# Nanobody variants against nuclear receptor 2C2-associated protein-like

The target is a metazoan protein annotated as nuclear receptor 2C2-associated protein-like.

Target sequence: MTDSLLASARVSVSSVLNRNVKEFGKQFLIDGSDETCWNSDEGLPQWVLLRFLHPVLIARLCVRFQGGFAGRECHLEGGDSPQTLRRLADFYPEDVNALQTFDVRAQQPVSVARLVFASSTDFYGRVVVYSLDLLGDCA

Starting nanobody, numbered sequentially along the chain: QVQLQESGGGLVQPGGSLRLSCAASGTFSNLYYAGWYRQAPGKERELVASINRGGRTHYAESVEGRFTISRDNVKNTLYLQMNSLKPEDTAMYYCRDAVSDSWGQGTQVTVSS

Structure prediction before any mutation:
């Protein structure tokens, strides 16, 4: 089993509901609490960008949504910079509050990854995420 | 803006112990996801241990079983208990808050016989 890659990452998000970072910000993706979450604003796509301190080989991703605000058509991108990202894997979460795990098995190390929620189960294009993890190895 | 201050480094003999502290202050000093990193001369900075606010920890293979990361959420302080120290553990040790991507100035740990 591979280890979490988030300790080596800087995280940013596409949007925060009403720009209220104190209540809905990115810190709640990774804080380990079941009661706090990142809330995006309206619109698509929504995304989470991760910049790693060193290249990583991504094997799996884990995500927990709020039901009614789940990503539907989603993909993981990766590359050497935010400007050179390539699609690595597609994933299609269920609209449930349970932790969901997806095998990615990226073939090449990356320094930057982005999870893209291209569509949402929410009519207005919001996502609500209680936790996010990427599992893999340092390259 | 969070500010991080490490302390507790020093010179110890192999097999010895040290406890590092990292005090967080300033705006957003809650350390939602934080860790210890180290850099030896001529090497890249590497993750040693991390912990989120919910208490989930991770350790580098080279220190697992010997080091313990912990936190005090009232004091916003991060700790690293280092036991069974080896010469290979000699490095500058840095505290980092992943949310703000803030680093401390570092504290030197030297393990030498």

Every structure and binding effect described here is predicted by computation, not measured.

## Variant 1: R53N

With R53N, the predicted association with the target deteriorates sharply. In the starting binder, Arg53 of CDR2 forms a backbone-to-backbone hydrogen bond with target Asp31. With asparagine there, the binder cannot be placed reliably on the target.

Asparagine has the same backbone groups, so that bond alone does not explain the loss. The length or positive charge of arginine may matter near the acidic Asp31. The starting design stays.

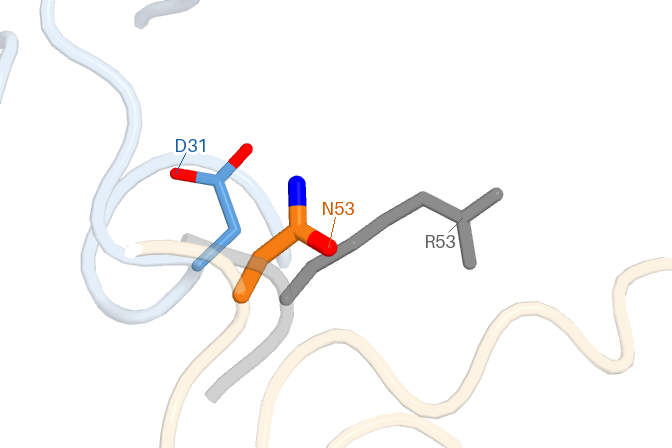
R53N beside target Asp31, with the old side chain in gray, the new one in orange and the target in blue. Only one of the repeated predictions is pictured each time, with dashes for its possible hydrogen bonds; the text goes by what most predictions agree on, which may be fewer bonds.

## Variant 2: V99I

The binder with V99I is expected to bind more avidly than the starting design. Val99 in CDR3 rests against target Gln27. Isoleucine keeps that contact and also reaches target Ile30, while binder Asn52 gains a hydrogen bond to the Ile30 backbone.

Isoleucine is branched like valine but has one more carbon, which probably lets it cover more hydrophobic surface without upsetting the loop. V99I is carried forward.

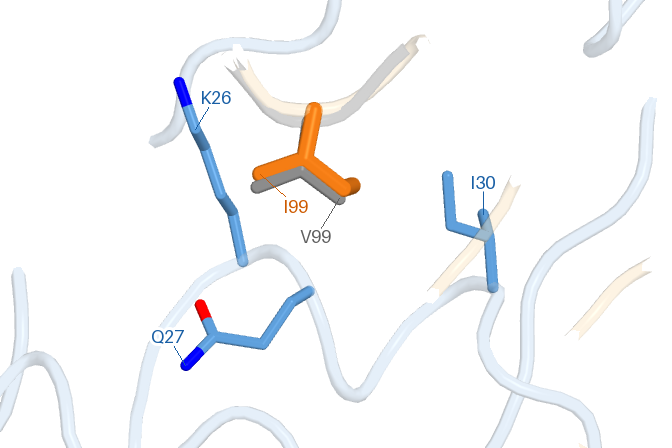
V99I with target Lys26, Gln27 and Ile30.

## Variant 3: Y33I

The prediction for Y33I is a large setback. Tyr33 in CDR1 lies against a hydrophobic patch made of target Leu6, Ala7 and Ile30, and the isoleucine variant gives no dependable model of the complex.

Being hydrophobic is apparently not enough here. A broad, flat ring can probably span these residues in a way that a shorter, branched side chain cannot. Tyr33 stays.

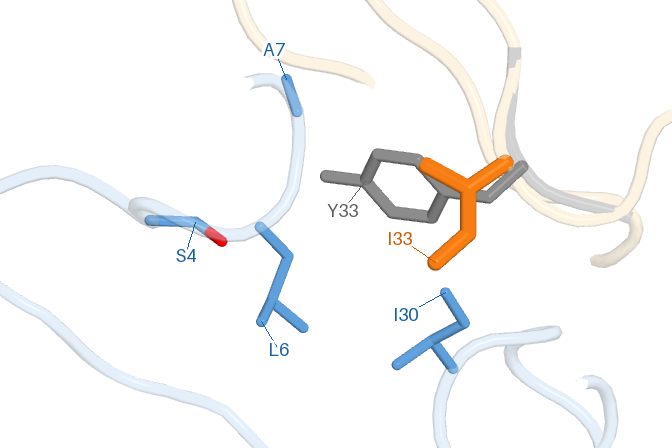
Y33I laid onto the earlier design's pose, with target Ser4, Leu6, Ala7 and Ile30.

## Variant 4: I99N

With I99N, the modelled association weakens relative to the best design so far. Asn99 still meets target Gln27 and has a backbone hydrogen bond to target Lys26. However, it loses the contact with target Ile30, and the bond from binder Asn52 to the Ile30 backbone goes too.

These are the same interactions that arrived with V99I, which suggests that nonpolar reach toward Ile30 is worth more than the polar contact replacing it. Ile99 is kept.

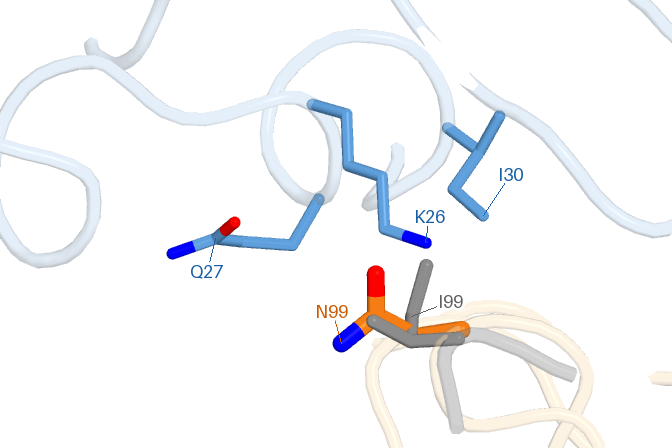
I99N with target Lys26, Gln27 and Ile30.

## Variant 5: S50D

The binder with S50D is predicted to bind far less avidly than the best design so far. Ser50 in CDR2 only grazes target Ala7, yet with aspartate the binder finds no convincing position on the target.

One likely reason is that a carboxylate beside a nonpolar residue must shed water without gaining a charged partner. A position can contribute little contact and still be restrictive. Ser50 stays.

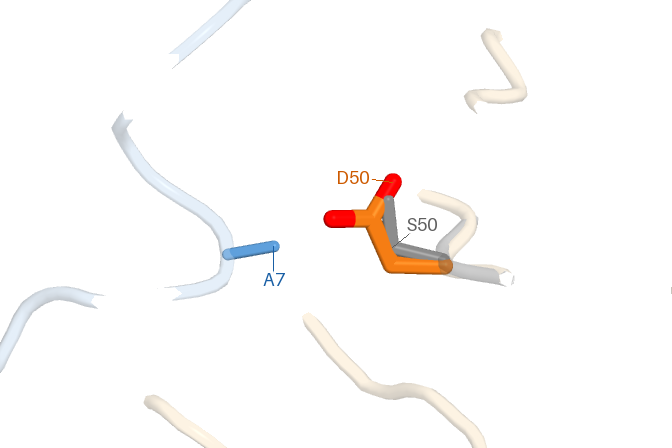
S50D superimposed on the earlier design's pose, next to target Ala7.

## Variant 6: Y32M

Y32M comes out as a major predicted setback. Tyr32 in CDR1 sits against target Gln27, Phe28 and Asp31, whereas the methionine variant has no trustworthy bound arrangement.

Methionine is fairly large, but it is narrow and flexible. This surface, which includes an aromatic residue of its own, may need the rigid face of a ring. Tyr32 is retained.

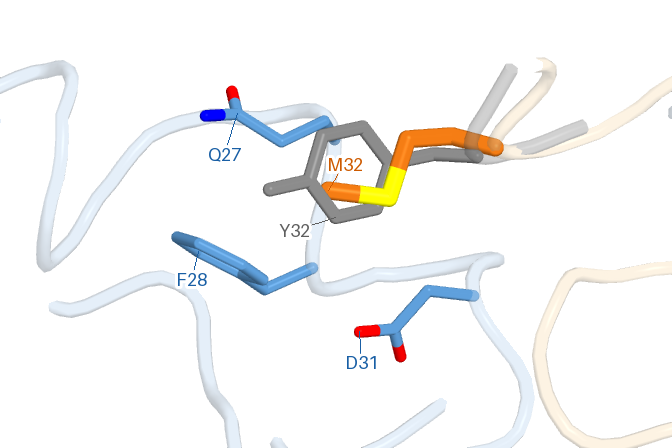
Y32M with target Gln27, Phe28 and Asp31.

## Variant 7: A98E

With A98E, the computed association deteriorates badly. Ala98 in CDR3 makes only glancing contact with target Ala9 and Arg10, and glutamate leaves the placement of the binder uncertain.

A salt bridge to Arg10 might look attainable, but nothing in the result supports one. More plausibly, the long, charged side chain is forced toward the largely nonpolar stretch around target Leu6, Ala7 and Ala9. The change is dropped.

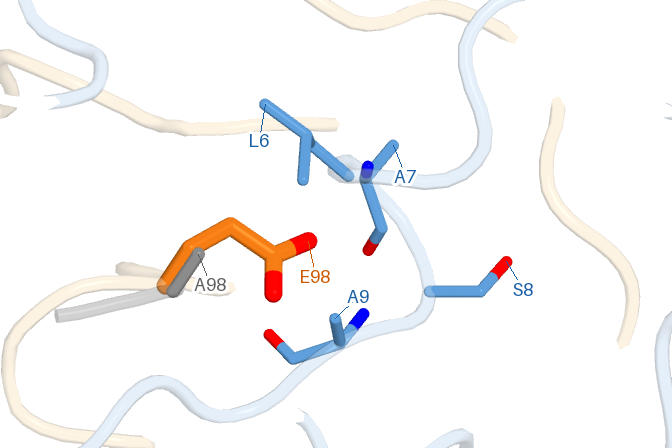
A98E laid onto the earlier design's pose, with target Leu6, Ala7, Ser8 and Ala9.

## Variant 8: N52R

The binder with N52R is expected to bind less avidly than the best design so far. Asn52 in CDR2 hydrogen-bonds to the backbone of target Ile30 and leans on target Asp31. Arginine preserves both interactions and reaches further across the target, adding a hydrogen bond to Ser4, contact with Gly32 and a salt bridge with Asp133.

The contacts do not explain the decline. The cost of ordering and desolvating a long, charged side chain may offset the gains, especially as binder Arg56 already pairs with Asp133. Asn52 stays.

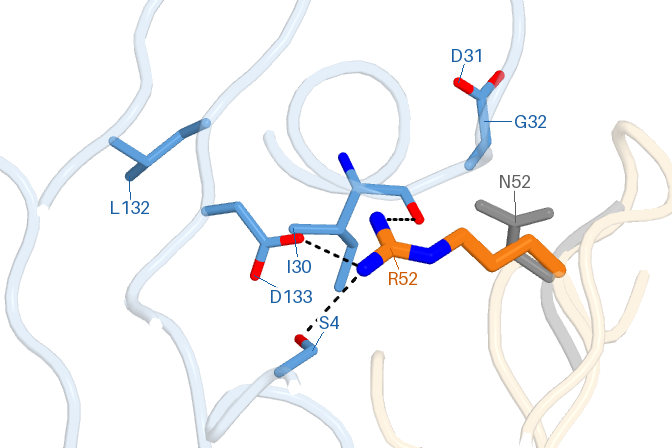
N52R with target Ser4, Ile30, Asp31, Gly32, Leu132 and Asp133.

## Variant 9: G54D

The computed verdict on G54D is a severe setback. Gly54 in CDR2 shares a main-chain hydrogen bond with target Asp31, and no reliable complex emerges once it becomes aspartate.

Glycine allows backbone angles that are difficult for most residues, and the loop may depend on that freedom. The change would also bring a negative charge close to Asp31. This variant cannot separate the two explanations, and Gly54 is kept.

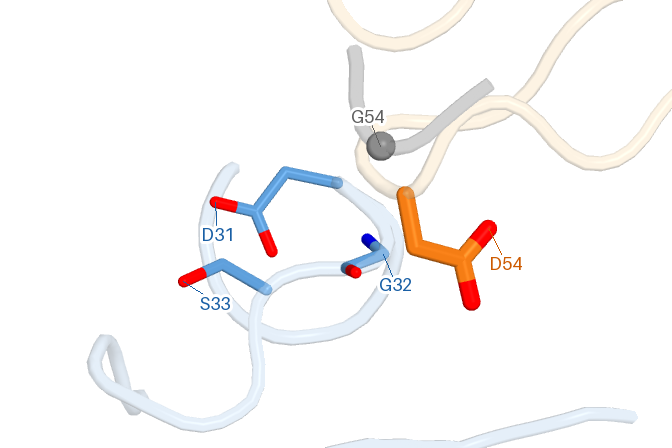
G54D superimposed on the earlier design's pose, with target Asp31, Gly32 and Ser33.

## Variant 10: H58Q

With H58Q, the predicted association improves greatly. In the best design so far, His58 of CDR2 only brushes target Asp3. Glutamine settles against target Asp3 and Ser4 and hydrogen-bonds to the Ser4 backbone. Elsewhere, binder Tyr37 gains a hydrogen bond to target Ser8, and binder Arg96 comes into contact with target Leu53.

A flexible side chain ending in an amide probably adapts to the target's N-terminal loop more easily than a rigid imidazole ring does. H58Q is carried forward, making V99I+H58Q the best design so far.

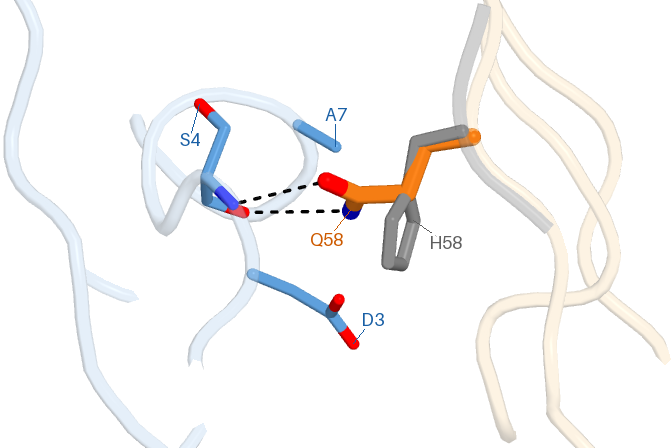
H58Q with target Asp3, Ser4 and Ala7.

## Variant 11: N52R on V99I+H58Q

On this background, the binder with N52R is predicted to bind about as avidly as the best design so far. Arg52 again keeps the contacts with target Ile30 and Asp31 and adds Ser4, Gly32 and the Asp133 salt bridge. Binder Tyr33 gains a hydrogen bond to the backbone of target Ala7, but binder Tyr37 loses its bond to target Ser8, and binder Arg96 loses touch with target Leu53.

Gains and losses seem to cancel. The same change was unfavorable before H58Q, so its effect appears to depend on the surrounding sequence. It is not adopted.

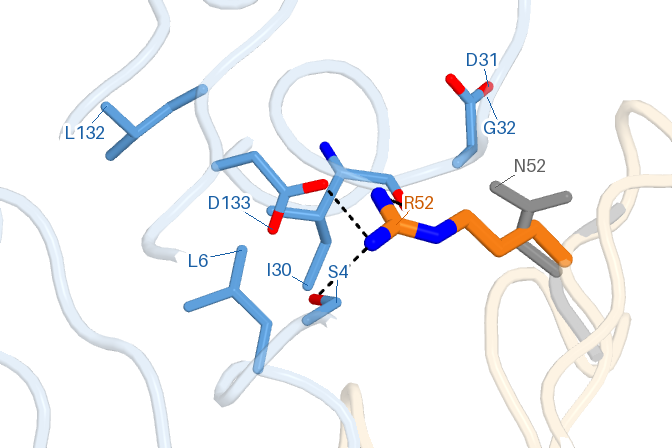
N52R with target Ser4, Leu6, Ile30, Asp31, Gly32, Leu132 and Asp133.

## Variant 12: R53K

R53K is computed to be an essentially neutral change. Binder Lys53 makes the same backbone hydrogen bond with target Asp31 that arginine does.

Set beside R53N, this suggests that the position needs a long, positively charged side chain, though not specifically a guanidinium group. Whether length or charge matters more remains open. Arg53 stays.

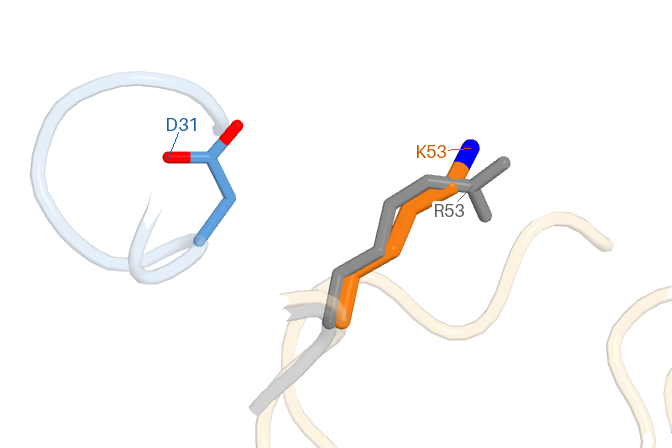
R53K beside target Asp31.

## Variant 13: R96S

With R96S, the modelled association deteriorates. Arg96 in CDR3 hydrogen-bonds to the backbone of target Ala7 and Ala9 and touches target Leu53. Serine exchanges all of this for a hydrogen bond to target Arg10. Binder Ile99 picks up contact with target Lys26, but binder Tyr32 loses target Phe28, and binder Tyr37 loses its bond to target Ser8.

Arginine can donate hydrogen bonds to backbone carbonyls from a distance, and serine is probably too short to hold this segment in the same way. Arg96 is kept.

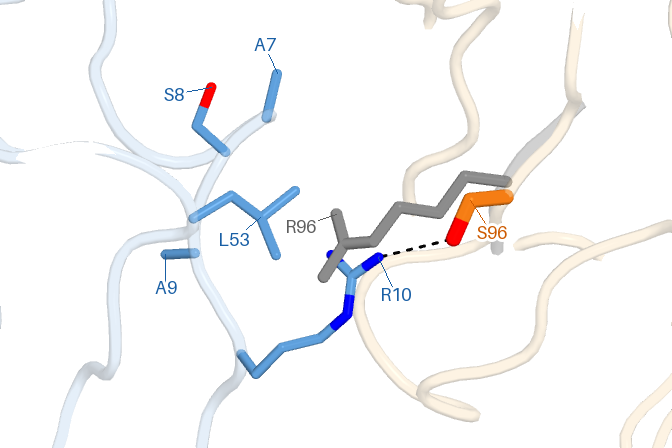
R96S with target Ala7, Ser8, Ala9, Arg10 and Leu53.

## Variant 14: A98V

The binder with A98V is expected to bind more avidly than the best design so far. Where Ala98 skims target Ala9 and Arg10, valine lightly contacts target Leu6, Ala7, Ala9 and Ile30. Binder Gln58 gains a hydrogen bond to target Asp3 while fitting less closely against Ser4, and binder Tyr37 loses its interactions with target Ser8 and Leu53.

These mixed shifts explain the gain only in part. Together with A98E, they suggest a small hydrophobic space that accepts modest nonpolar bulk but not a long, acidic side chain. A98V is carried forward.

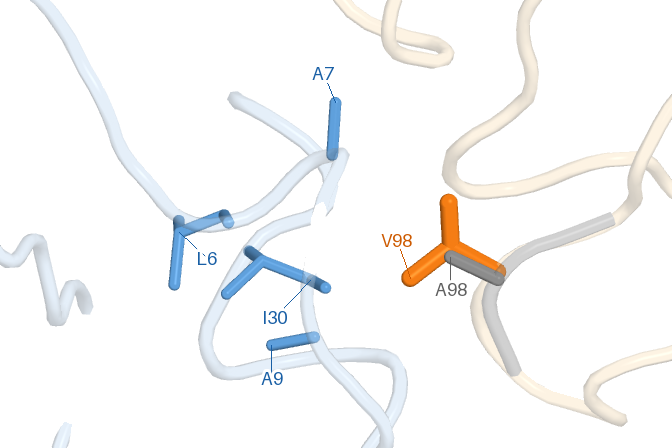
A98V with target Leu6, Ala7, Ala9 and Ile30.

## Variant 15: N52W

The prediction for N52W is a large step backward. Tryptophan gives up the hydrogen bond to the backbone of target Ile30 and sits only loosely by target Ser4, Ile30, Asp31 and Gly32. In CDR1, Tyr32 loses target Gln27 and Phe28, and Tyr33 loses target Ile30. Binder Tyr33 does gain a bond to the backbone of target Ala7, and binder Tyr37 gains contact with target Ala7 and Leu53.

The rigid indole probably props CDR1 away from the target helix, whereas flexible arginine could bend to fit. Asn52 stays.

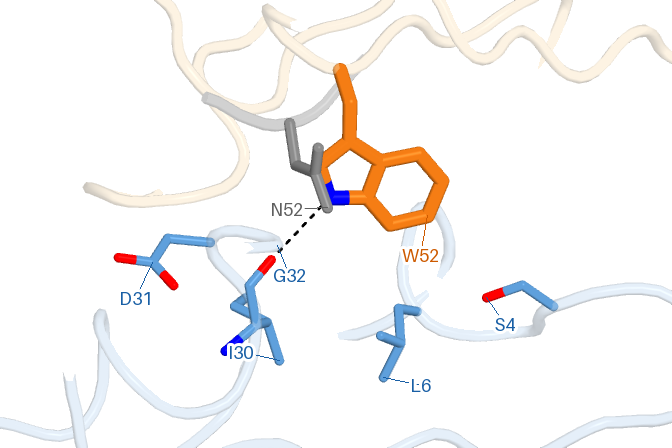
N52W with target Ser4, Leu6, Ile30, Asp31 and Gly32.

## Variant 16: Y32F

With Y32F, the predicted association seems to hold. Binder Phe32 lies against target Gln27, Phe28 and Asp31, just as tyrosine does.

Removing the hydroxyl makes little difference, while replacing the ring in Y32M is very costly, so the ring appears to be the important feature. With no clear gain, Tyr32 remains.

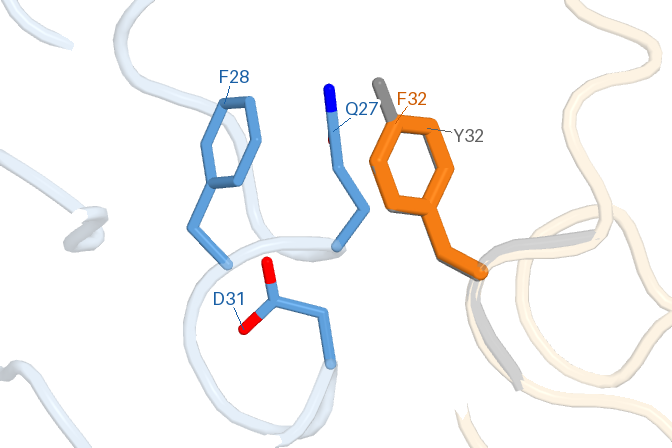
Y32F with target Gln27, Phe28 and Asp31.

## H58Q+A98V+V99I

The best design overall is H58Q+A98V+V99I. It is predicted to bind far better than the starting nanobody, and its interface is modelled with confidence.

Final sequence: QVQLQESGGGLVQPGGSLRLSCAASGTFSNLYYAGWYRQAPGKERELVASINRGGRTQYAESVEGRFTISRDNVKNTLYLQMNSLKPEDTAMYYCRDVISDSWGQGTQVTVSS

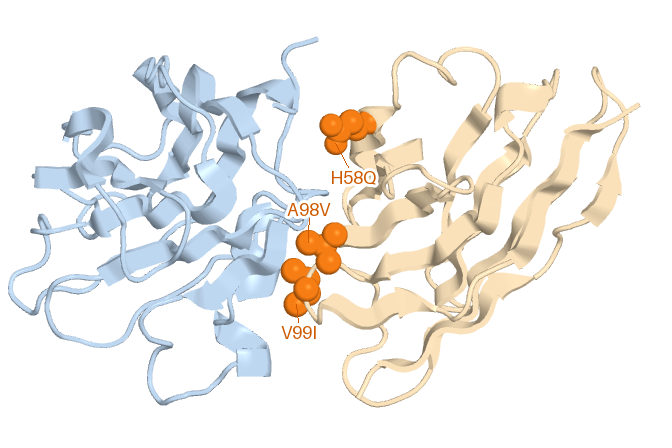
The whole final complex, with the target in pale blue, the binder in pale orange and the side chains of H58Q+A98V+V99I as orange spheres.

## What this target wants from a binder

The predictions favor an aromatic and nonpolar center. Binder position 32 needs a ring, either tyrosine or phenylalanine, against target Gln27, Phe28 and Asp31, while binder Tyr33 covers target Leu6, Ala7 and Ile30. In CDR3, Val98 and Ile99 add modest hydrophobic bulk near that same Ile30.

Around this center, they favor hydrogen bonds to the target backbone: from binder Gln58 to Ser4, from binder Tyr37 to Ala7, from binder Arg96 to Ala7 and Ala9, and from binder Asn52 to Ile30. The binder's main chain at 53 and 54 holds target Asp31, and does best with arginine or lysine followed by glycine. Binder Arg56 and Asp101 form salt bridges with target Asp133 and Arg10, and framework Leu47 and Trp103 contact target Ala7 and Leu53. Like Tyr37, these residues are not varied here, so their importance is untested.

The predictions argue against acidic residues at binder positions 50, 54 and 98, losing the rings at 32 and 33, short polar replacements at 53, 96 and 99, and tryptophan at 52. Arginine at 52 brings extra contacts without a predicted benefit, so the compact asparagine remains the favored choice there.